A surface that mixes exposed nonpolar side chains, bare backbone and charges of both signs poses an awkward chemical problem. A binder has to cover the greasy parts while compensating any polar group that it takes away from water. The site considered here, on a cysteine proteinase inhibitor from flowering plants, was of this kind, and the binder was a helical miniprotein of 68 residues. All structures and binding effects were predicted rather than measured, and they may be mistaken.

The target sequence was: MAEANGERPARKLGGVRDAPAGRENDLEAIELARFAIAEHNSKTNAMLEFERLVKVRQQVVAGTMHHFTVEVKEAGGAKKLYEAKVWEKVWENFKQLQSFEPVGDAAAA

The starting binder sequence was: QHHHMSAAEKRKLLRQMLKQMRLILDNLKDAMEDEGEDAAEELMEILREAQPNMSEFFKVLARMAQQQ

Folding the sequences together gives this model.
């Protein structure tokens, strides 16, 4: 009909899809998002503070590839969005940060 | 360390693995809603990608069943 993309063709682009509604409030998802920020801070000597989990998407791999959009507060107080990829294999209690990149900050210097 | 899992630990692991199976199921449902010749190919690709997760789910269930 008028909004042809209302069903979101992003269902399977690259195998990544939105997690069920409400997953952004799920404590286990938030724990993984906090893990991603802590890993990024440790690796880069950054001081990002978790503010909220904005969006969760997931991809079937061996385990699950979590794609988090997180809002963080940077050391200057500015709030920014980042995308984090976290690979999880629950059966071996394994998790690993794959990437952590800024989002929507193209105009910043 | 090879202690038996507590009841709470077992419930948590099963819940987490069921979330993975739900993701697979949601992918399959989306592929089935796709019309035309691509549905079968897409279903096969999803199952191929999900095979490790399904295999590990069976292994976890087998281990838990043996602990009874």
């Amino acid at each position: 009909m008028a909004e042809a993309n209302g069903e979101r063709p992003a269902r399977k682009l690259g195998g990544v899809r939105d997690a069920p509604a409400g997953r952004e409030n799920d404590l286990e998802a938030i724990e993984l998002a906090r893990f991603a920020i802590a890993e990024h801070n440790s690796k880069t000597n950054a001081m990002l503070e978790f503010e909220r989990l904005v969006k969760v998407r997931q991809q079937v791999v061996a385990g699950t590839m979590h794609h988090f959009t997180v809002e963080v507060k940077e050391a200057g107080g500015a709030k920014k969005l980042y995308e984090a990829k976290v690979w999880e294999k629950v059966w071996e209690n394994f998790k690993q940060l794959q990437s952590f990149e800024p989002v929507g900050d193209a105009a910043a210097a | 360390q090879h202690h038996h899992m507590s009841a709470a630990e077992k419930r948590k692991l099963l819940r987490q693995m069921l979330k993975q199976m739900r993701l697979i199921l949601d992918n399959l449902k989306d592929a089935m809603e796709d019309e035309g010749e691509d549905a079968a190919e897409e279903l096969m690709e999803i199952l191929r990608e999900a095979q490790p997760n399904m295999s590990e789910f069976f292994k976890v269930l087998a281990r838990m069943a043996q602990q009874q």

On the target, V60 led into a loop of V61, A62 and G63, another loop displayed V90 and W91, and R17, R23, D26 and E28 supplied charge. The binder's first helix ran past the target's V90, V60 and these charged residues, while its second met the V61–G63 loop and W91. In each round a script made one or more substitutions in the parent sequence, meaning the best design up to that point, and the variant was compared with that parent.

The Q16Y form of the binder was predicted to grip the target less tightly. Glutamine, in the first helix, had lain against the target's E28 and V90. Tyrosine gave up E28, leaned on V90 and W91, and formed hydrogen bonds to T64 and the backbone of E88. The apparently richer contacts did not explain the loss, although burying polar groups can cost more than their new bonds repay. The starting sequence remained the parent.

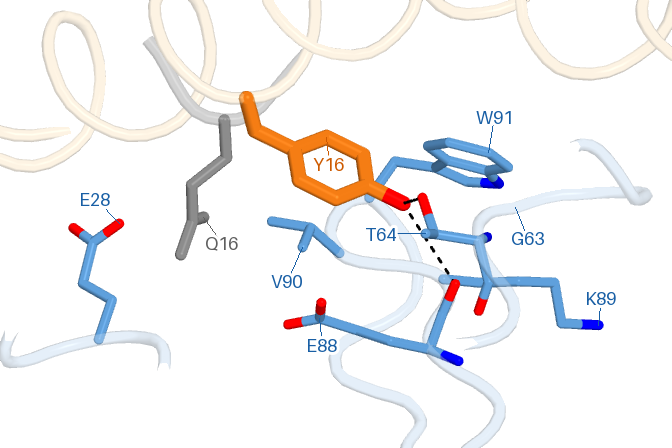
Q16Y near the target's E28, T64, V90 and W91, with the old side chain in gray, the new one in orange and target residues in blue. These views use one predicted model apiece and draw its polar contacts as dashes; a bond that most other predictions lack is treated as absent in the text.

With Q20V, one turn along that helix, predicted binding improved over the parent. The glutamine's hydrogen bond to the target's T64 disappeared, and valine only grazed T64 and V90. A compact hydrocarbon may have suited this spot because it is cheaper to remove from water than a flexible amide. Q20V was carried forward.

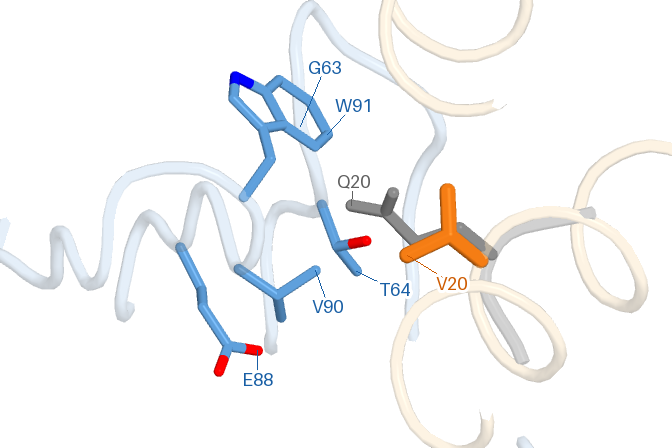
Q20V beside the target's T64, V90 and W91.

L13G, M17E, E45W and E49Y together made for a far worse binder in the prediction. No reliable placement on the target emerged. In the parent, the binder's L13 and M17 had both covered the target's V90, with M17 also reaching W91, whereas E45 and E49 in the second helix had contributed little contact. Replacing that nonpolar cover with glycine and a charge was a plausible cause, but no substitution could be singled out, and the set was dropped.

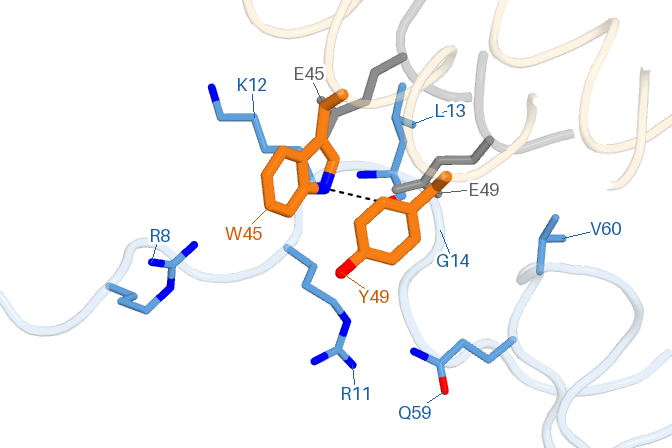
E49Y and E45W with the target's R8, R11–G14, Q59 and V60.

N53S, in the second helix, rendered the binder neither more nor less potent in its predicted binding. Like asparagine, serine formed hydrogen bonds to the backbone of the target's V61 and G63 and touched W91. Packing against G63 lapsed, as did the salt bridge from the binder's D26 to the target's R17. The small hydroxyl seemed an adequate backbone partner here, but the parent kept its asparagine.

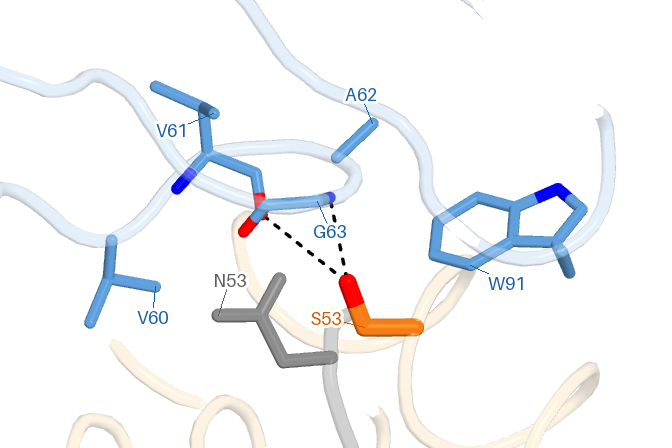
N53S at the target's V60–G63 segment and W91.

The N27S form was expected to hold the target more tightly. Both side chains, at this first-helix position, only brushed the target's G15, R17 and V60, so the local contacts offered no explanation. Elsewhere, the binder's E45 came to rest against the target's L13, perhaps because a smaller residue let the helices settle differently. N27S entered the parent sequence.

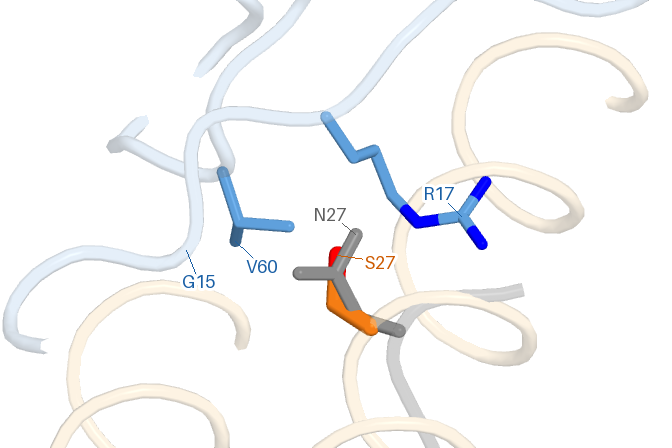
N27S facing the target's G15, R17 and V60.

With S27Q, P52R, N53H and E56D combined, predicted binding deteriorated sharply. The complex could not be modelled with confidence. The parent's P52, N53 and E56 had together engaged the target's V61–G63 loop and W91, and a histidine ring may have been unable to reproduce the asparagine's backbone hydrogen bonds. That inference could not be separated from the other changes, and none was retained.

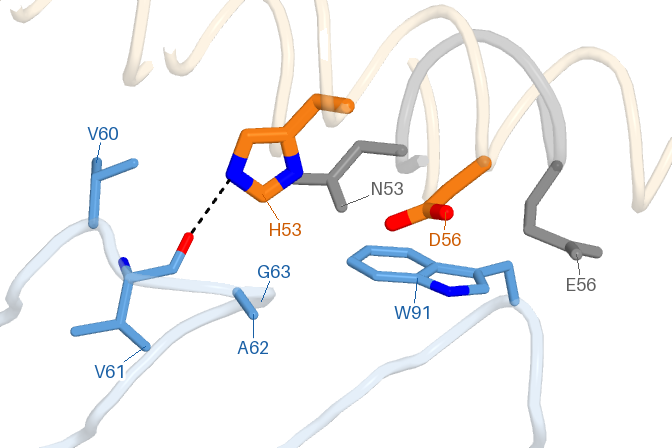
N53H and E56D near the target's V60–G63 segment and W91.

Against the target, L13M, Q51R, P52T and F57M made for a better binder by computation. The binder's L13 had by now been only skimming the target's V90 and W91, whereas methionine lay against both. M57 reached W91, which phenylalanine had not steadily done. Position 51 stayed clear of the target, and T52 gave up the proline's contact with A62.

Around these changes, the binder's V20 gained the target's V90 and the binder's V60 gained W91, while M17 withdrew from both and E45 left the target's L13. Flexible methionines can mould themselves around an indole ring, which may have helped, but the credit belonged to the group. All four substitutions were carried forward.

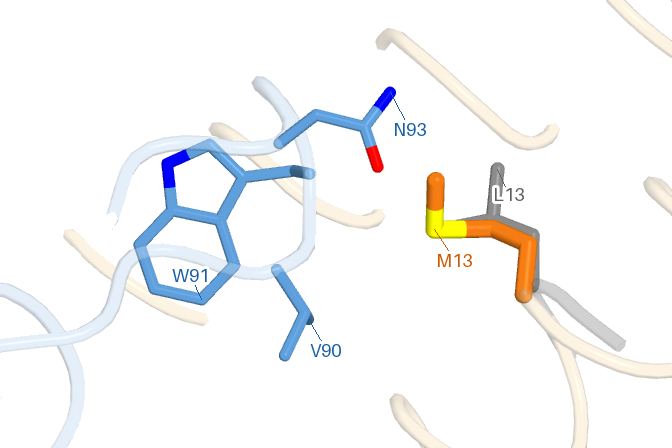
L13M alongside the target's V90, W91 and N93.

N53S, tried again in this new parent, rendered the binder less potent in the prediction. Serine once more preserved the backbone hydrogen bonds to the target's V61 and G63 and the contact with W91. It lost A62, although the binder's T52 picked that residue up, and the binder's K19 left the target's R23. Since the same exchange had been neutral earlier, the value of asparagine apparently depended on its surroundings. It stayed in place.

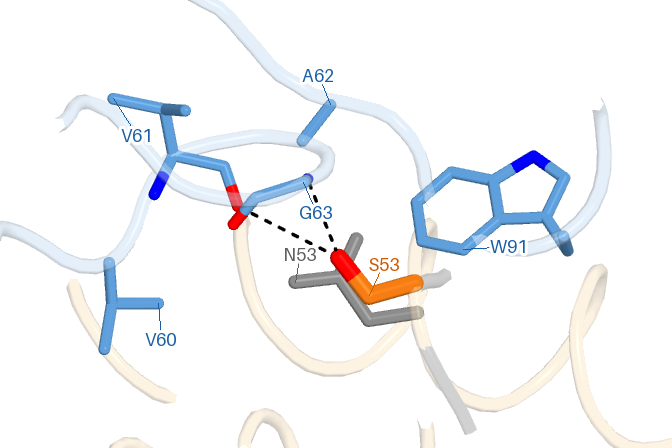
N53S in the revised parent, with the target's V61, A62, G63 and W91.

The L23F form was predicted to grip less tightly. Leucine, in the first helix, had nestled among the target's R17, Q58, Q59 and V60, and phenylalanine kept all but R17. The binder's M13 also lost the target's V90, and its I24 lost V60. A rigid ring may have been too bulky to let the rest of the helix seat itself, and leucine was kept.

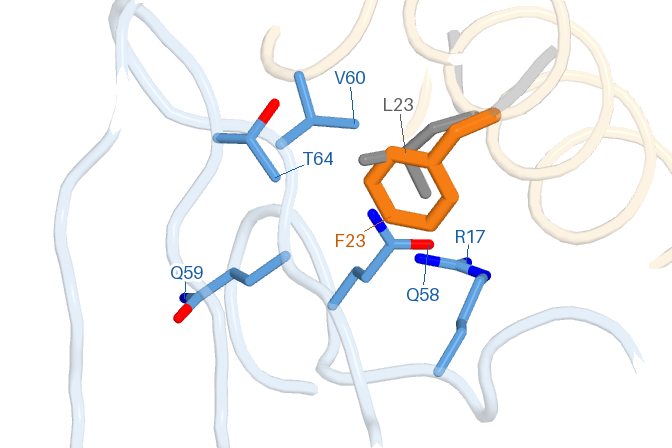
L23F among the target's R17, Q58, Q59 and V60.

With L23A, predicted binding fell far below that of the parent. Alanine scarcely reached the target's Q58 and V60, and the binder's K19 and V20 lost their packing against R23 and V90, respectively. Together with the phenylalanine result, this suggested a space that needed filling with a side chain of about leucine's size and shape. The parent was unchanged.

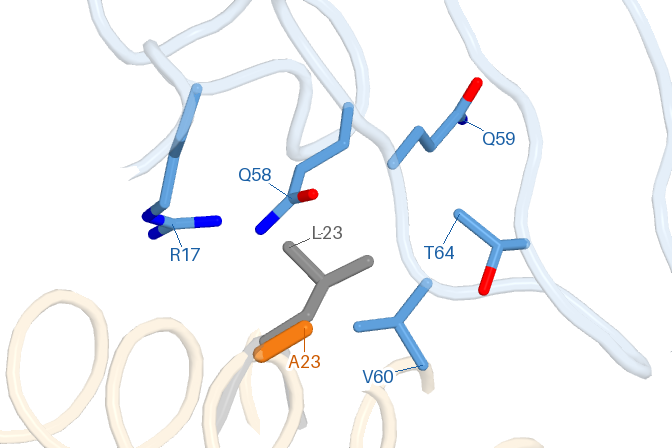
L23A with the target's R17, Q58–V60 and T64.

K12E, R15L, K19F and V20S, all in the first helix, made for a much poorer binder as modelled. The binder's K12 had rested against the target's E28, and glutamate now placed a like charge there. R15 had formed a salt bridge with E28, and K19 with both D26 and E28, but neither replacement held on to the target. S20 also loosened the contact with V90. Stripping positive charge from opposite an acidic patch was a likely, though not isolated, cause, and the set was discarded.

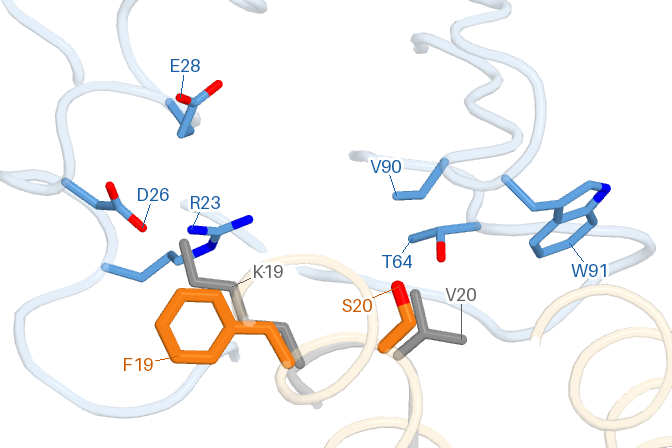
K19F and V20S near the target's R23, D26, E28 and V90.

R15Y, S27F, N53L and E56D rendered the binder far less potent in the prediction. No dependable bound arrangement was found. Tyrosine lacked the charge that R15 had offered the target's E28, and leucine had no polar side chain for the backbone of V61 and G63. Either loss, or the changes at positions 27 and 56, could have contributed, and none of the four was adopted.

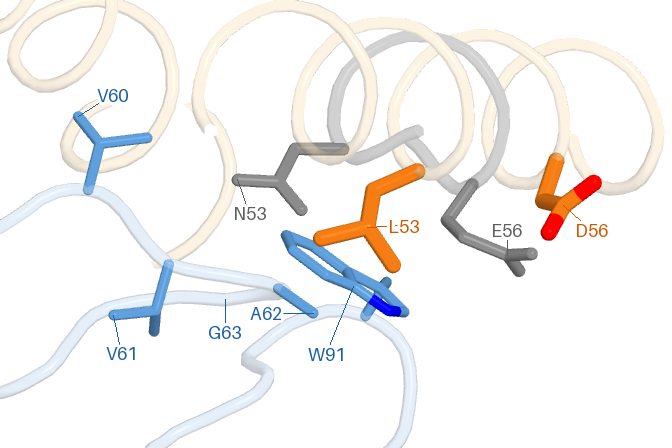
N53L and E56D laid onto the earlier design's pose, beside the target's V60–G63 segment and W91.

The form carrying K19F, S27E, D34S and E56L was expected to grip far less tightly. Its position on the target was too uncertain for contacts to be read. Phenylalanine could not replace the salt bridges from K19 to the target's D26 and E28, while the other changes altered a residue near R17, a binder loop position away from the interface and a partner of W91. Their effects could not be disentangled, and the parent stood.

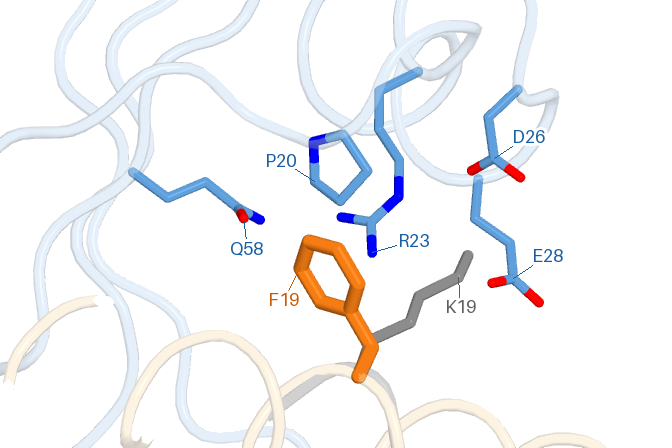
K19F laid onto the earlier design's pose, near the target's R23, D26 and E28.

With I46N, in the second helix, computed binding deteriorated greatly. Isoleucine had only grazed the target's G14, and asparagine actually gained contact with the target's L13. Farther away, the binder's D26 lost its salt bridge to R17 and K19 parted from R23. Isoleucine may have supported the binder's own helical packing, a role that target contacts would not reveal, and it was retained.

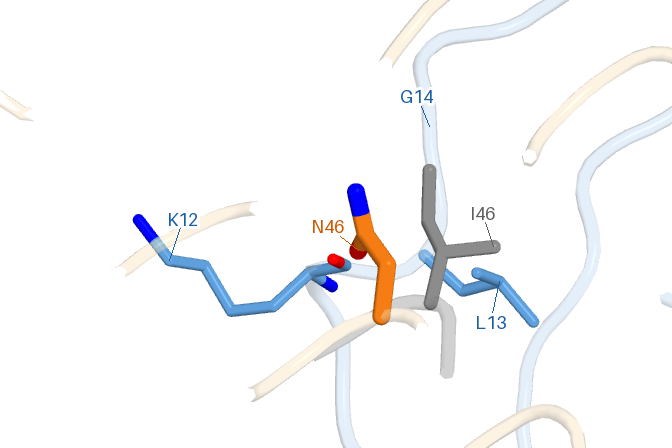
I46N beside the target's K12, L13 and G14.

Against the target, M13R, E42Q, N53H and E56Q made for a far worse predicted binder. The model gave no trustworthy complex. Arginine brought a charge to where methionine had covered the target's V90 and W91, and histidine again displaced the asparagine that bonded to the V61–G63 backbone. Both were reasonable suspects, but neither was tested alone, and the group was set aside.

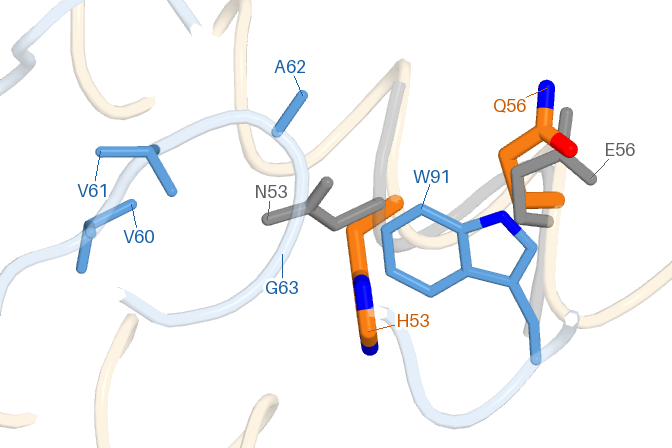
N53H and E56Q at the target's V60–G63 segment and W91.

M17Q rendered the binder much less potent by prediction. This first-helix methionine had made only glancing contact with the target's V90, and glutamine made no lasting contact. However, the binder's M57 also came away from W91. M17 may therefore have braced the nonpolar cluster around the tryptophan in a way that an amide of similar length could not. Methionine remained.

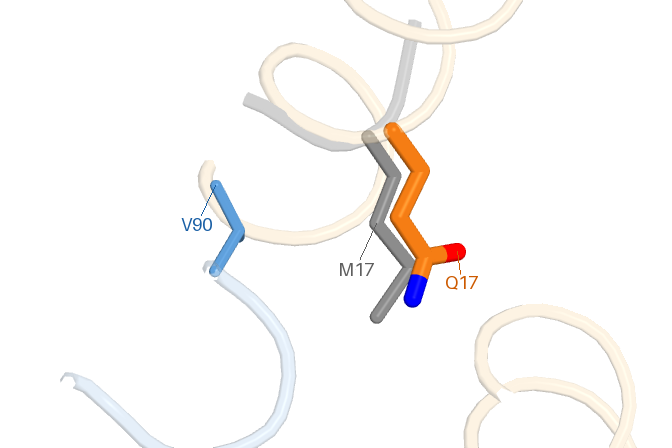
M17Q near the target's V90.

The D26W form was predicted to hold the target less tightly. The binder's aspartate, in the first helix, had lain along the target's R17 and formed a salt bridge with it. Tryptophan instead met A19 and P20 and made a hydrogen bond to the backbone of D18, and the binder shifted. Its D34 gained a salt bridge to R17, but R15 lost its bridge to E28 and L23 left R17. The new contacts apparently did not repay this disturbance, so aspartate was kept.

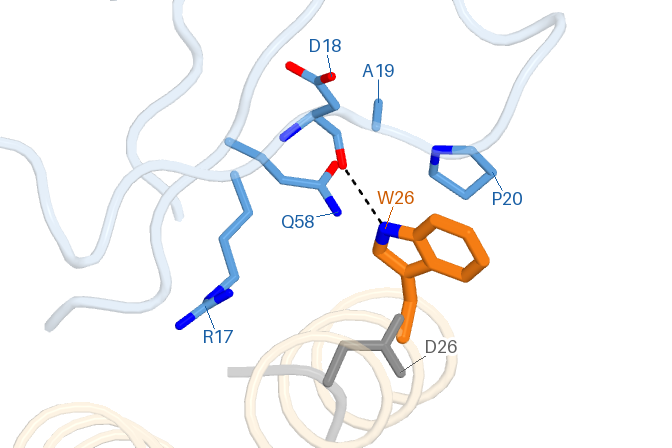
D26W with the target's R17, D18, A19 and P20.

With E42D, predicted binding held steady. The second-helix glutamate had paired with the target's K12 in the starting design, but in this parent it merely brushed K12 and G14. The shorter aspartate did not reliably reach the target, and there had seemingly been little to lose. The parent was left as it was.

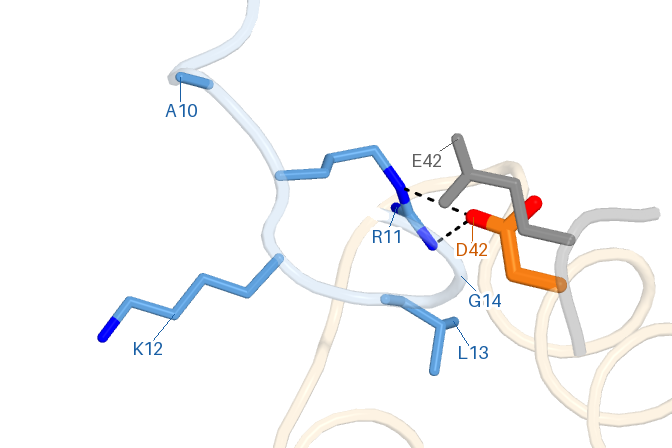
E42D near the target's A10–G14 stretch.

K19H, S27F, E49Y and E56M made for a far worse binder in the computed comparison. F27 spread over the target's G15–R17, Q59 and V60, Y49 added A62 to its contact with V61, and M56 stayed on W91. However, H19 kept only R23, losing the lysine's salt bridges to D26 and E28. The binder's M13 also left V90 and W91, and L23 left R17. Added bulk may have pushed established contacts apart, although no single change could be blamed, and the set was not kept.

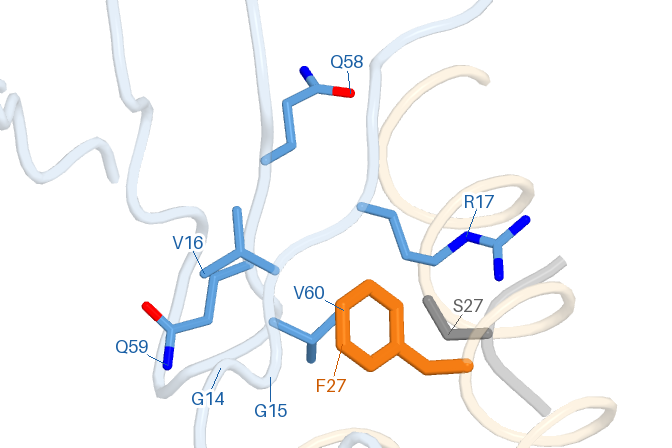
S27F against the target's G14–R17 and Q58–V60.

The best design overall was thus the one from the seventh round, carrying L13M, Q20V, N27S, Q51R, P52T and F57M. It was predicted to bind far better than the starting design, through a confidently modelled interface.

Its sequence was: QHHHMSAAEKRKMLRQMLKVMRLILDSLKDAMEDEGEDAAEELMEILREARTNMSEMFKVLARMAQQQ

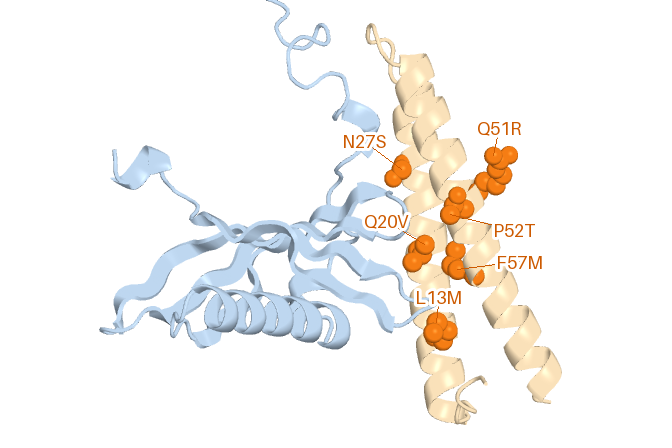
The final complex, with the target in pale blue, the binder in pale orange and the side chains that differ from the start as orange spheres.

For this target, the predictions favored nonpolar cover of V90 and W91, supplied by the binder's M13, V20, M57 and V60, with methionine rather than a polar residue close by at position 17. They favored leucine at position 23, against the target's R17 and Q58–V60, over both a larger ring and a methyl group. Position 53 was best served by a small hydrogen-bonding side chain for the backbone of the target's V61 and G63, with asparagine safer than serine. Serine was preferred to asparagine at position 27, and isoleucine to asparagine at position 46.

The favored charge pattern placed the binder's R15 and K19 opposite the target's acidic D26 and E28 patch, and the binder's D26 and D30 opposite R17, although the evidence for the basic residues came only from combined substitutions and D30 was never varied. The predictions argued against the aromatic residues tried at positions 16, 23 and 26, and against assuming that a residue with little target contact, such as the binder's M17 or I46, could be freely replaced.